# Substitutions in a minibinder against a LAGLIDADG homing endonuclease

The target was a bacterial homing endonuclease LAGLIDADG domain-containing protein.

Target sequence: MNTPPSIGWYLSGFSDGEGSFNVSLRQRPDHKLQWQVVLTFNVAQRDVTNLLLLQEHLQCGRLQRRSDGVHYFVVTNYVEIVEKVFPFFERFPFQSESKTKNFALFKQIAAIVYSGEHLARKGFMRIIELREKLNEGRGRKRKYEKQDVVEDFERILRNQTSDKQKLSA

Starting binder sequence: GLEDALAKVYDYSYEQAEKAKADGDSFKDAFNDALDYYFDYGGDVGADNYSDDQQYQMADAYFNALDAVYAQ

Backbone model:
């Protein structure tokens, strides 16, 4: 997308104030599947104008509208996050210290996922460490506690190692 | 099929939204925390077996359930 610099910096300032980078963990029901790392970027506003402008210049994302008139712009596809969202905010960097830190943490997590390294113990544990720092001071309980996630991931790895040993025999 | 999965997603999301609201969570915080719910939907709908468009319908069901709870 050929974004004029004035629009690029405007959207960066808007997203600095209103945007949210989130990392969520998804457990499969049968516990034989890997934990999935879900990356999102979203922005909420009553006035849809800047959300439409974000959608236009990022070339990704969906709009959803609450019954009270608040609109959400949401990007949940990790390929679009890495290939469209990141280059935009690397060209037009955030100016606040807090958003700059959160963006850097989010990018580190995304790189581990994008390379597939999250499928191994070392990469997954690194994601857990980084996620603990992300959006410091959120103030609410996560669905999955860090220790429970770690214990389940190690159980999954033990099962995968056992299966590989059986096949190699 | 899809119609049953959408109903399960909505019902589960509604119950989770009620808990989040009772705990004092804002819509924004509940939505950001529970994004993994609309890909997993309480772990039971098998969202991976559905197309991207069908998964987006599940995400809409999730969003609408949260909206219904928080609009009250």
């Amino acid at each position: 997308m050929n974004t004029p610099p004035s629009i690029g910096w405007y959207l960066s300032g808007f997203s600095d104030g209103e945007g949210s980078f989130n990392v969520s963990l998804r457990q499969r029901p049968d516990h034989k599947l890997q934990w999935q790392v879900v990356l999102t970027f979203n922005v909420a506003q009553r006035d849809v104008t800047n959300l439409l402008l974000l959608q236009e210049h990022l070339q990704c994302g969906r709009l959803q509208r609450r019954s009270d008139g608040v609109h959400y712009f949401v990007v949940t596809n990790y390929v679009e996050i890495v290939e469209k969202v990141f280059p935009f905010f690397e060209r037009f960097p955030f100016q606040s210290e807090s958003k700059t830190k959160n963006f850097a943490l989010f990018k580190q997590i995304a790189a581990i996922v994008y390379s597939g390294e999250h499928l191994a113990r070392k990469g997954f544990m690194r994601i857990i460490e980084l996620r603990e720092k992300l959006n410091e001071g959120r103030g609410r309980k996560r669905k999955y506690e860090k220790q429970d996630v770690v214990e389940d991931f190690e159980r999954i790895l033990r099962n995968q190692t056992s299966d590989k040993q059986k096949l190699s025999a | 099929g899809l119609e049953d999965a959408l109903a399960k997603v909505y019902d589960y999301s509604y119950e989770q939204a009620e808990k989040a609201k009772a705990d004092g969570d804002s819509f924004k915080d509940a939505f950001n925390d529970a994004l993994d719910y609309y890909f997993d939907y309480g772990g039971d709908v098998g969202a991976d077996n559905y197309s991207d468009d069908q998964q987006y319908q599940m995400a809409d069901a999730y969003f609408n359930a949260l909206d219904a709870v928080y609009a009250q």

All structures and binding effects were predicted by computation, and none was measured.

## Round 1: D67S

The binder was modified through D67S, in helix 3, and its predicted affinity fell. The substitution replaced a negative carboxylate with a small neutral hydroxyl. Neither design could be placed reliably on the target, so no contacts could explain the drop. The starting design remained the template, the best design so far on which each new variant was built.

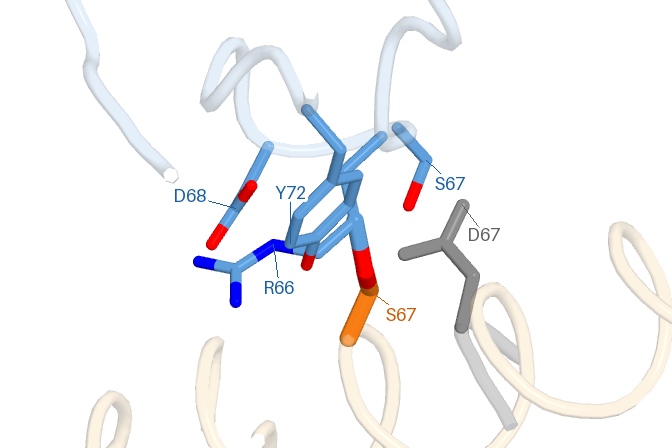
D67S near target R66, S67, D68 and Y72, with the old side chain in gray, the new one in orange and target residues in blue. Here and below, any dashes link polar atoms that lie close in one sampled model; the text goes by what most predictions agree on, which may be fewer bonds.

## Round 2: A59F

For A59F, also in helix 3, the predicted binding verdict was favorable. The alanine design had lacked a dependable docking position, whereas F59 rested against target V74 and T76. The phenyl ring probably covered a largely nonpolar patch on the target's strands that a methyl group could not reach. This variant became the template.

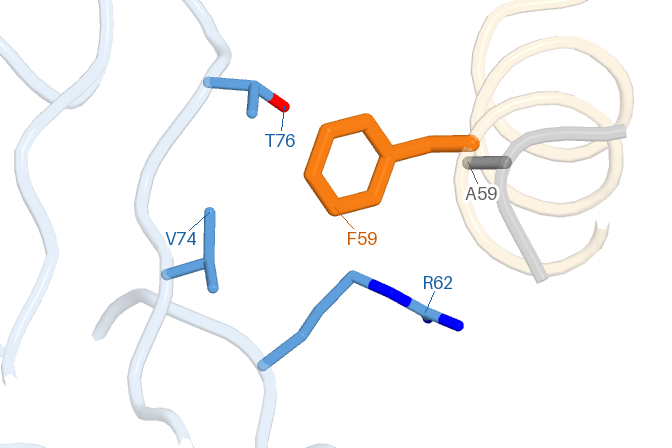
A59F with target R62, V74 and T76.

## Round 3: Y41Q

Y41Q was tried in helix 2, and modelled binding held about steady. The tyrosine had leaned on target R26, while the glutamine found no lasting partner. Elsewhere, binder K28 gained a salt bridge to target E18 and binder F39 met target S24, but binder N32 stopped packing against target N22. These changes may have offset one another, and Y41 was retained.

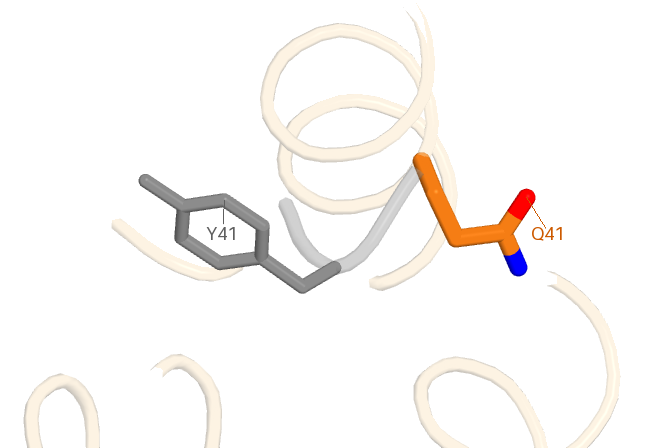
Y41Q, with the old binder laid onto the new pose and no target residue near enough to draw.

## Round 4: G42L and G43T

Given G42L and G43T in helix 2, predicted binding rose sharply. L42 only grazed target R26, as the glycine had. Position 43 went from brushing target P29 to hydrogen bonding with target R26 and the backbone of target Q27. Binder Y12 also gained a hydrogen bond to target K143, and binder D33 traded a salt bridge with target R138 for packing against R140 and K141.

The threonine's new bonds may have helped, and replacing two flexible glycines may have steadied the helix, but neither substitution was tested alone. Both were carried forward.

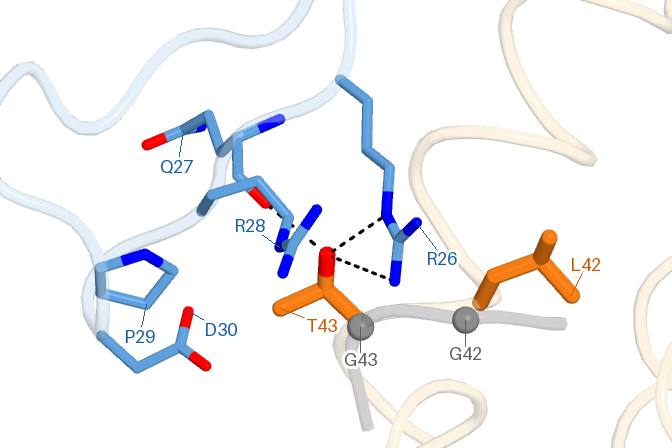
G43T and G42L with target R26, Q27, R28 and P29.

## Round 5: F27Y, F39H and D48E

What F27Y, F39H and D48E did to computed binding, relative to the template, was reduce it greatly. In helix 2, F27 had rested on target R66 and Y72, and F39 on target S24, V38, T40 and T76. Binder loop residue D48 had formed salt bridges with target R26 and R28. The variant could no longer be docked reliably. A polar histidine may have suited the F39 site poorly, although any of the three changes could have contributed. None was kept.

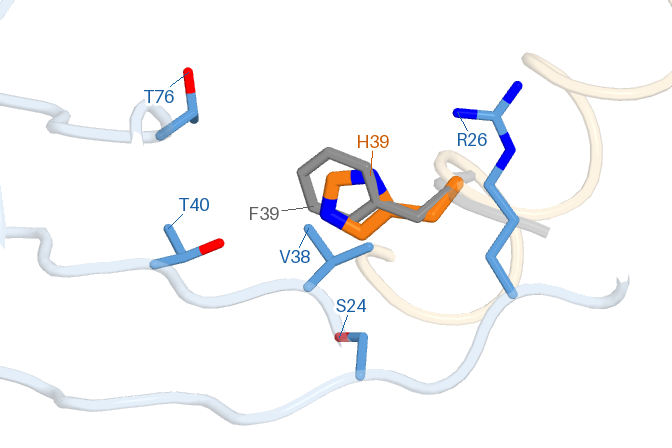
F39H with target S24, R26, V38, T40 and T76.

## Round 6: L35V and Y70Q

The binder was altered through L35V in helix 2 and Y70Q in helix 3, and its expected affinity fell steeply. L35 had packed against target N22, whereas Y70 had only skimmed target R66. No trustworthy complex emerged for the variant. Valine is shorter than leucine and less suited to helices, and losing the tyrosine ring could also have disturbed the binder's fold. The template was unchanged.

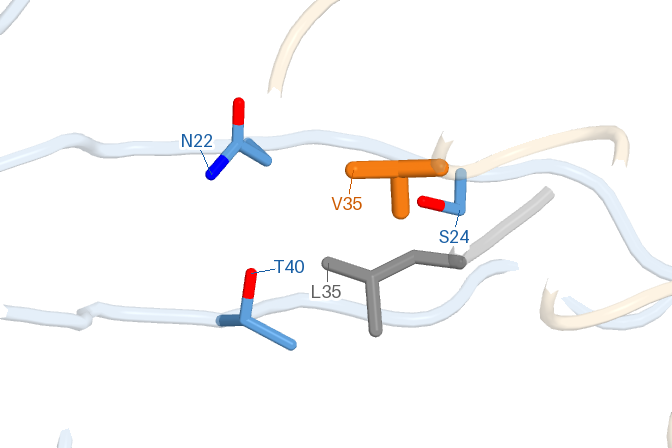
L35V with target N22, S24 and T40.

## Round 7: D33W, D36E and D52E

For D33W and D36E in helix 2, combined with D52E in helix 3, the computed verdict was favorable. D33 had packed against target loop residues R140 and K141, while W33 lay against R140 and hydrogen bonded to the K141 backbone. E36 preserved the aspartate's contacts with target S24, R131 and K143, including the R131 salt bridge. It added packing against target L25, K143 and Y144, and hydrogen bonds involving S24 and the backbones of L25 and Y144. Position 52, previously without a stable contact, just reached target N77.

Glutamate's extra methylene plausibly brought its carboxylate within reach of more backbone donors, and tryptophan offered arginine a broad face to lie on. Their contributions could not be separated, and all three substitutions entered the template.

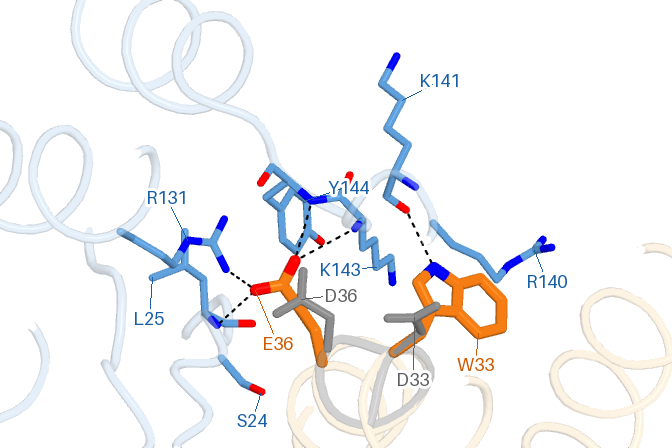
D36E and D33W with target S24, L25, R131, R140, K141, K143 and Y144.

## Round 8: D40E

When D40E was tried in helix 2, modelled binding dropped. The glutamate kept the aspartate's hydrogen bonds to target Y144 and the Q27 backbone, but lost its salt bridge to target K143 and its packing against target R26. Binder E36 and F39 each lost a contact with target S24. Since the charge was unchanged, the added length probably fitted this site less well. D40 stayed.

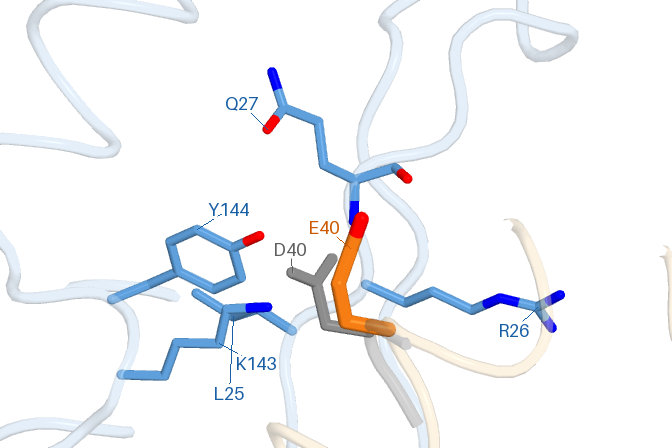
D40E with target R26, Q27, K143 and Y144.

## Round 9: A47D

Given A47D, in the loop between helices 2 and 3, predicted binding declined. The alanine's marginal contact with target R26 became a salt bridge, yet binder F39 lost its packing with target S24, as did binder T43 with target P29. Binder D48 already paired with R26 in the template, so another acid may have added little while unsettling its neighbors. The substitution was dropped.

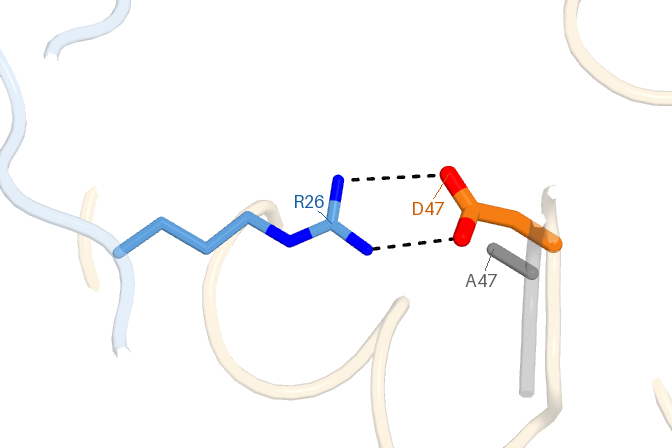
A47D with target R26.

## Round 10: F59W

What F59W in helix 3 did to predicted binding was essentially nothing. The tryptophan covered target V74 and T76, as the phenylalanine had, and added a hydrogen bond to target Q64. Either aromatic ring apparently satisfied this patch, with no clear benefit from the extra bond. The template kept F59.

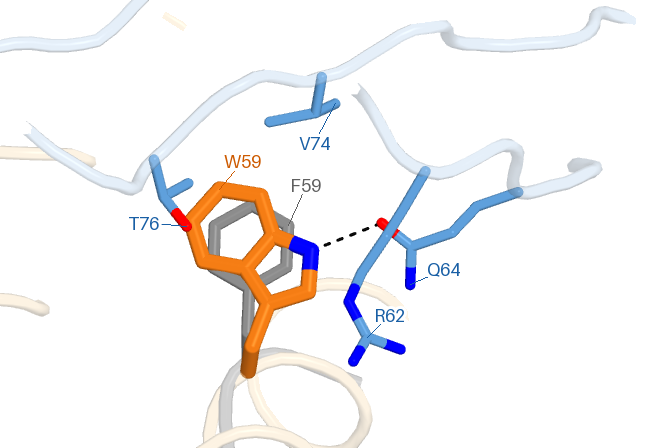
F59W with target Q64, V74 and T76.

## Round 11: D23G, E36F and F39Q

With the binder modified through D23G in helix 1 and E36F and F39Q in helix 2, its predicted affinity fell heavily. G23 lost the salt bridge to target R140, and F36 held none of the glutamate's contacts. Q39 kept a backbone hydrogen bond to target R26 and packed against R26 and V38, but no longer against target S24, T40 or T76. Losing both polar anchoring and aromatic packing was the likely cause, and the template stood.

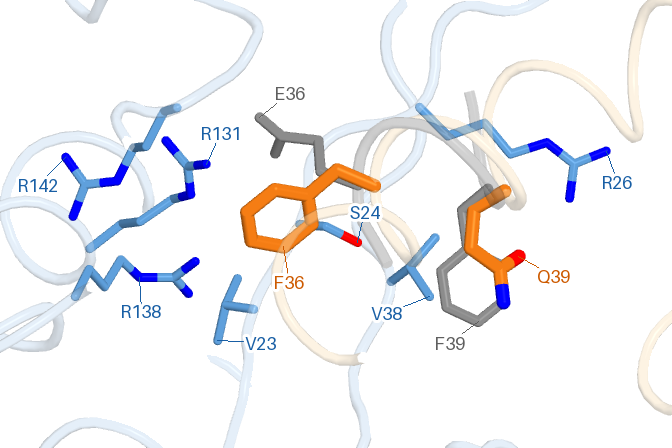
E36F and F39Q with target S24, R26, V38 and R131.

## Round 12: D23A and F39L

For D23A in helix 1 with F39L in helix 2, the modelled verdict was strongly unfavorable. A23 could not form the salt bridge and scarcely reached target R140. L39, like the glutamine before it, packed against only target R26 and V38, and binder F31 came away from target N42 and Y72. Hydrophobicity alone may not replace the ring at position 39, although both this round and the previous one also removed D23. Neither substitution was adopted.

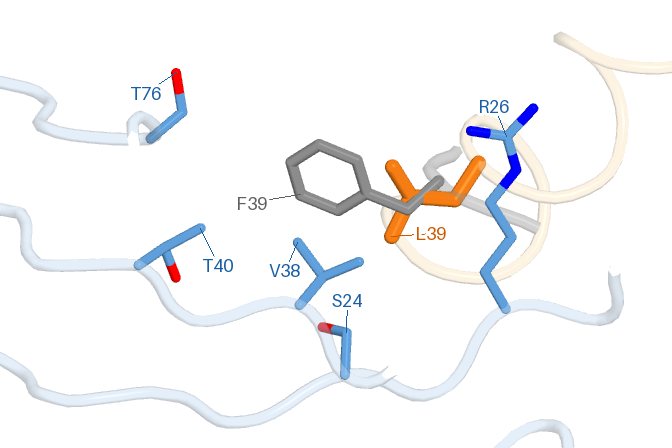
F39L with target S24, R26, V38, T40 and T76.

## Round 13: E36N, D40F and F59N

E36N, D40F and F59N were tried together, and computed binding dropped sharply. In helix 2, N36 retained only packing with target S24, and F40 only packing with target R26, so both acids' salt bridges and hydrogen bonds were gone. In helix 3, N59 left target V74 and merely brushed Q64 and T76. Each site appeared to have lost its matching chemistry, and a new salt bridge from binder D67 to target R66 did not compensate. The variant was set aside.

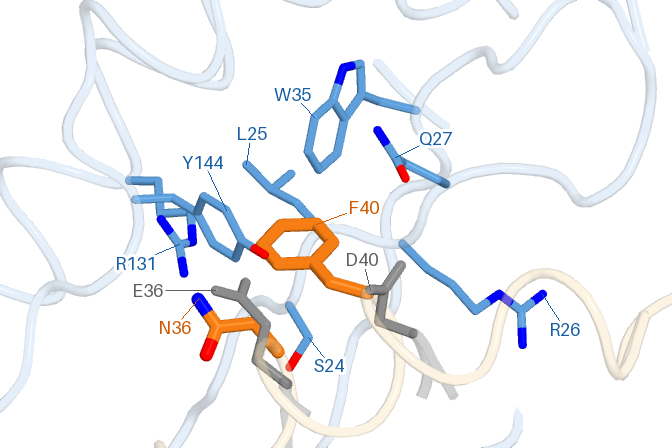
E36N and D40F with target S24, R26, Q27, R131 and Y144.

## Round 14: A20M, E36V and T43Y

Given A20M in helix 1 and E36V and T43Y in helix 2, expected binding fell far below the template's. A20 had sat against target R140, whereas M20 only grazed target K143. V36 exchanged the glutamate's polar network for packing against target S24, R26, Q36 and V38. Y43 lost the threonine's hydrogen bonds to target R26 and Q27. The binder also shifted on the target, perhaps because bulk was added as an anchor was removed. The template was retained.

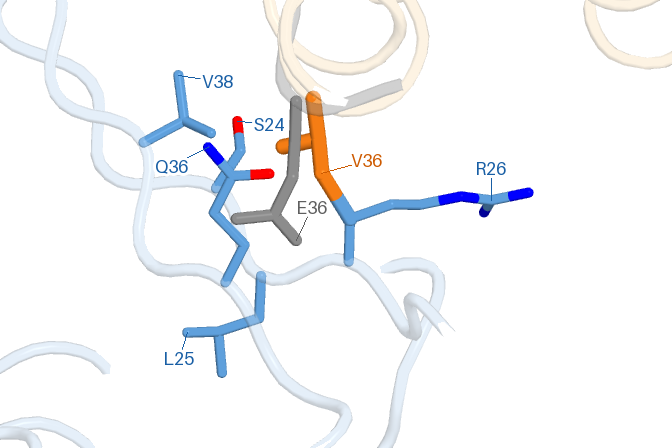
E36V with target S24, R26, Q36 and V38, the old binder laid onto the new pose.

## Round 15: D25G, L42K and D67N

The effect of D25G, L42K and D67N on predicted binding was a large reduction. In the loop before helix 2, G25 lost the salt bridge to target R140. K42, in helix 2, stayed in marginal contact with target R26 but brought a like charge near it. In helix 3, N67 still packed against target R66 and S67, while trading a hydrogen bond to the S67 side chain for one to the target R65 backbone. All three made the binder less negative, which probably suited this basic surface poorly. None was carried forward.

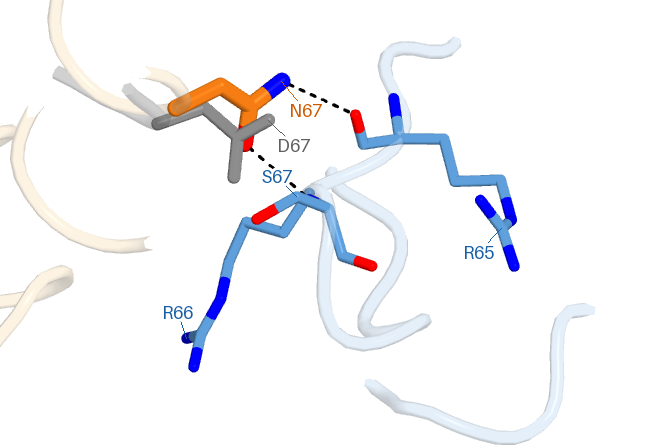
D67N with target R65, R66 and S67.

## Round 16: K28R

The binder was changed through K28R in helix 2, and its computed affinity held about steady. The lysine's salt bridge to target E18 gave way to hydrogen bonds with the E18 backbone and target N42, plus packing against target A44 and Y72. The two arrangements seemed to be of similar value, and K28 remained.

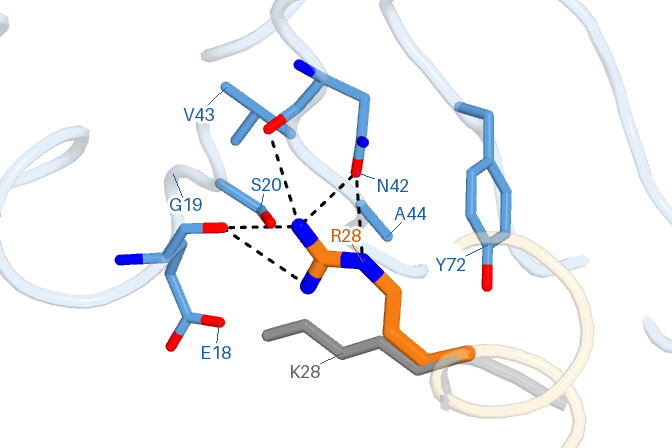
K28R with target E18, N42, A44 and Y72.

## Round 17: L35F

For L35F in helix 2, the predicted verdict was strongly unfavorable. The leucine had rested on target N22, whereas the phenylalanine lay against target T40. Binder K28 lost its salt bridge to target E18, and binder N32 and W33 lost hydrogen bonds to target N22 and K141, respectively. The ring may have disturbed how this stretch of helix sat on the strands. L35 was kept.

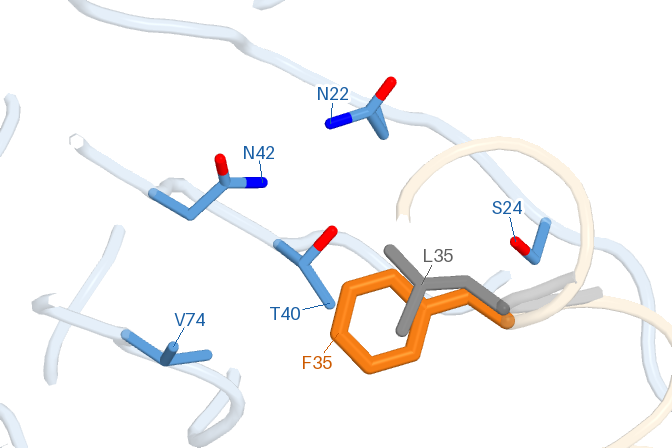
L35F with target N22, S24, T40 and N42.

## Round 18: F31L

When F31L was tried in helix 2, modelled binding dropped steeply. The phenylalanine had spanned target N42 and Y72, but the leucine reached only Y72. Binder K28 and N32 found new hydrogen bonds, while binder W33 lost its bond to target K141 and binder F39 its packing with target S24. The flat ring probably helped seat the helix in a way leucine could not. The template was unchanged.

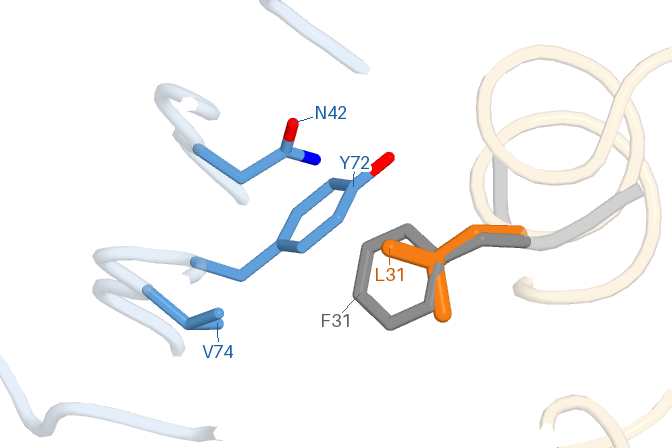
F31L with target N42, Y72 and V74.

## The final design and the target's preferences

The best design was the round 7 variant, whose predicted binding ranked far above that of the start. It carried D33W, D36E, G42L, G43T, D52E and A59F.

Final binder sequence: GLEDALAKVYDYSYEQAEKAKADGDSFKDAFNWALEYYFDYLTDVGADNYSEDQQYQMFDAYFNALDAVYAQ

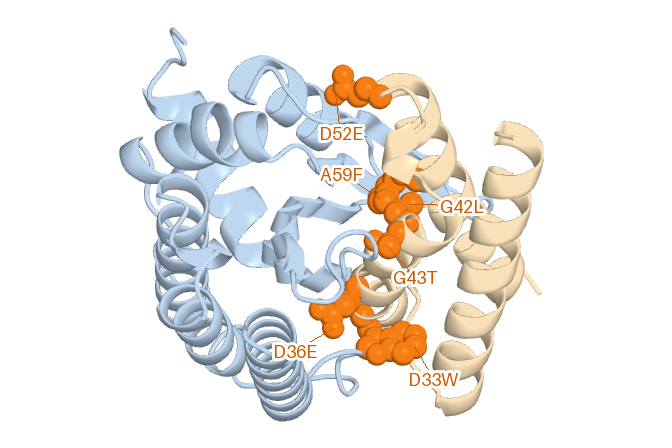
The whole final complex, with the target in pale blue, the binder in pale orange and side chains that differ from the start as orange spheres.

The predictions favored a binder that laid hydrophobic side chains from helices 2 and 3 across the target's strands. Single substitutions supported phenylalanine at binder position 31 against target N42 and Y72, leucine at 35 against target N22, and phenylalanine or tryptophan at 59 over target V74 and T76. Phenylalanine also appeared preferable at 39, although it was only replaced alongside other residues.

Around this packing, the predictions favored acids of suitable length facing the target's basic residues. Binder position 40 did better with aspartate than glutamate beside target K143 and Y144. Combined substitutions pointed, less certainly, to glutamate at 36 for target R131 and nearby backbone groups, threonine at 43 for target R26 and Q27, and tryptophan at 33 with aspartates at 23 and 25 around target R140. Binder position 28 accepted lysine or arginine, and 41 accepted tyrosine or glutamine.

The predictions disfavored removing the interface acids, replacing the aromatic rings with smaller or polar groups, resizing L35 and adding an acid at binder position 47. An extra hydrogen bond or salt bridge did not by itself ensure better predicted binding.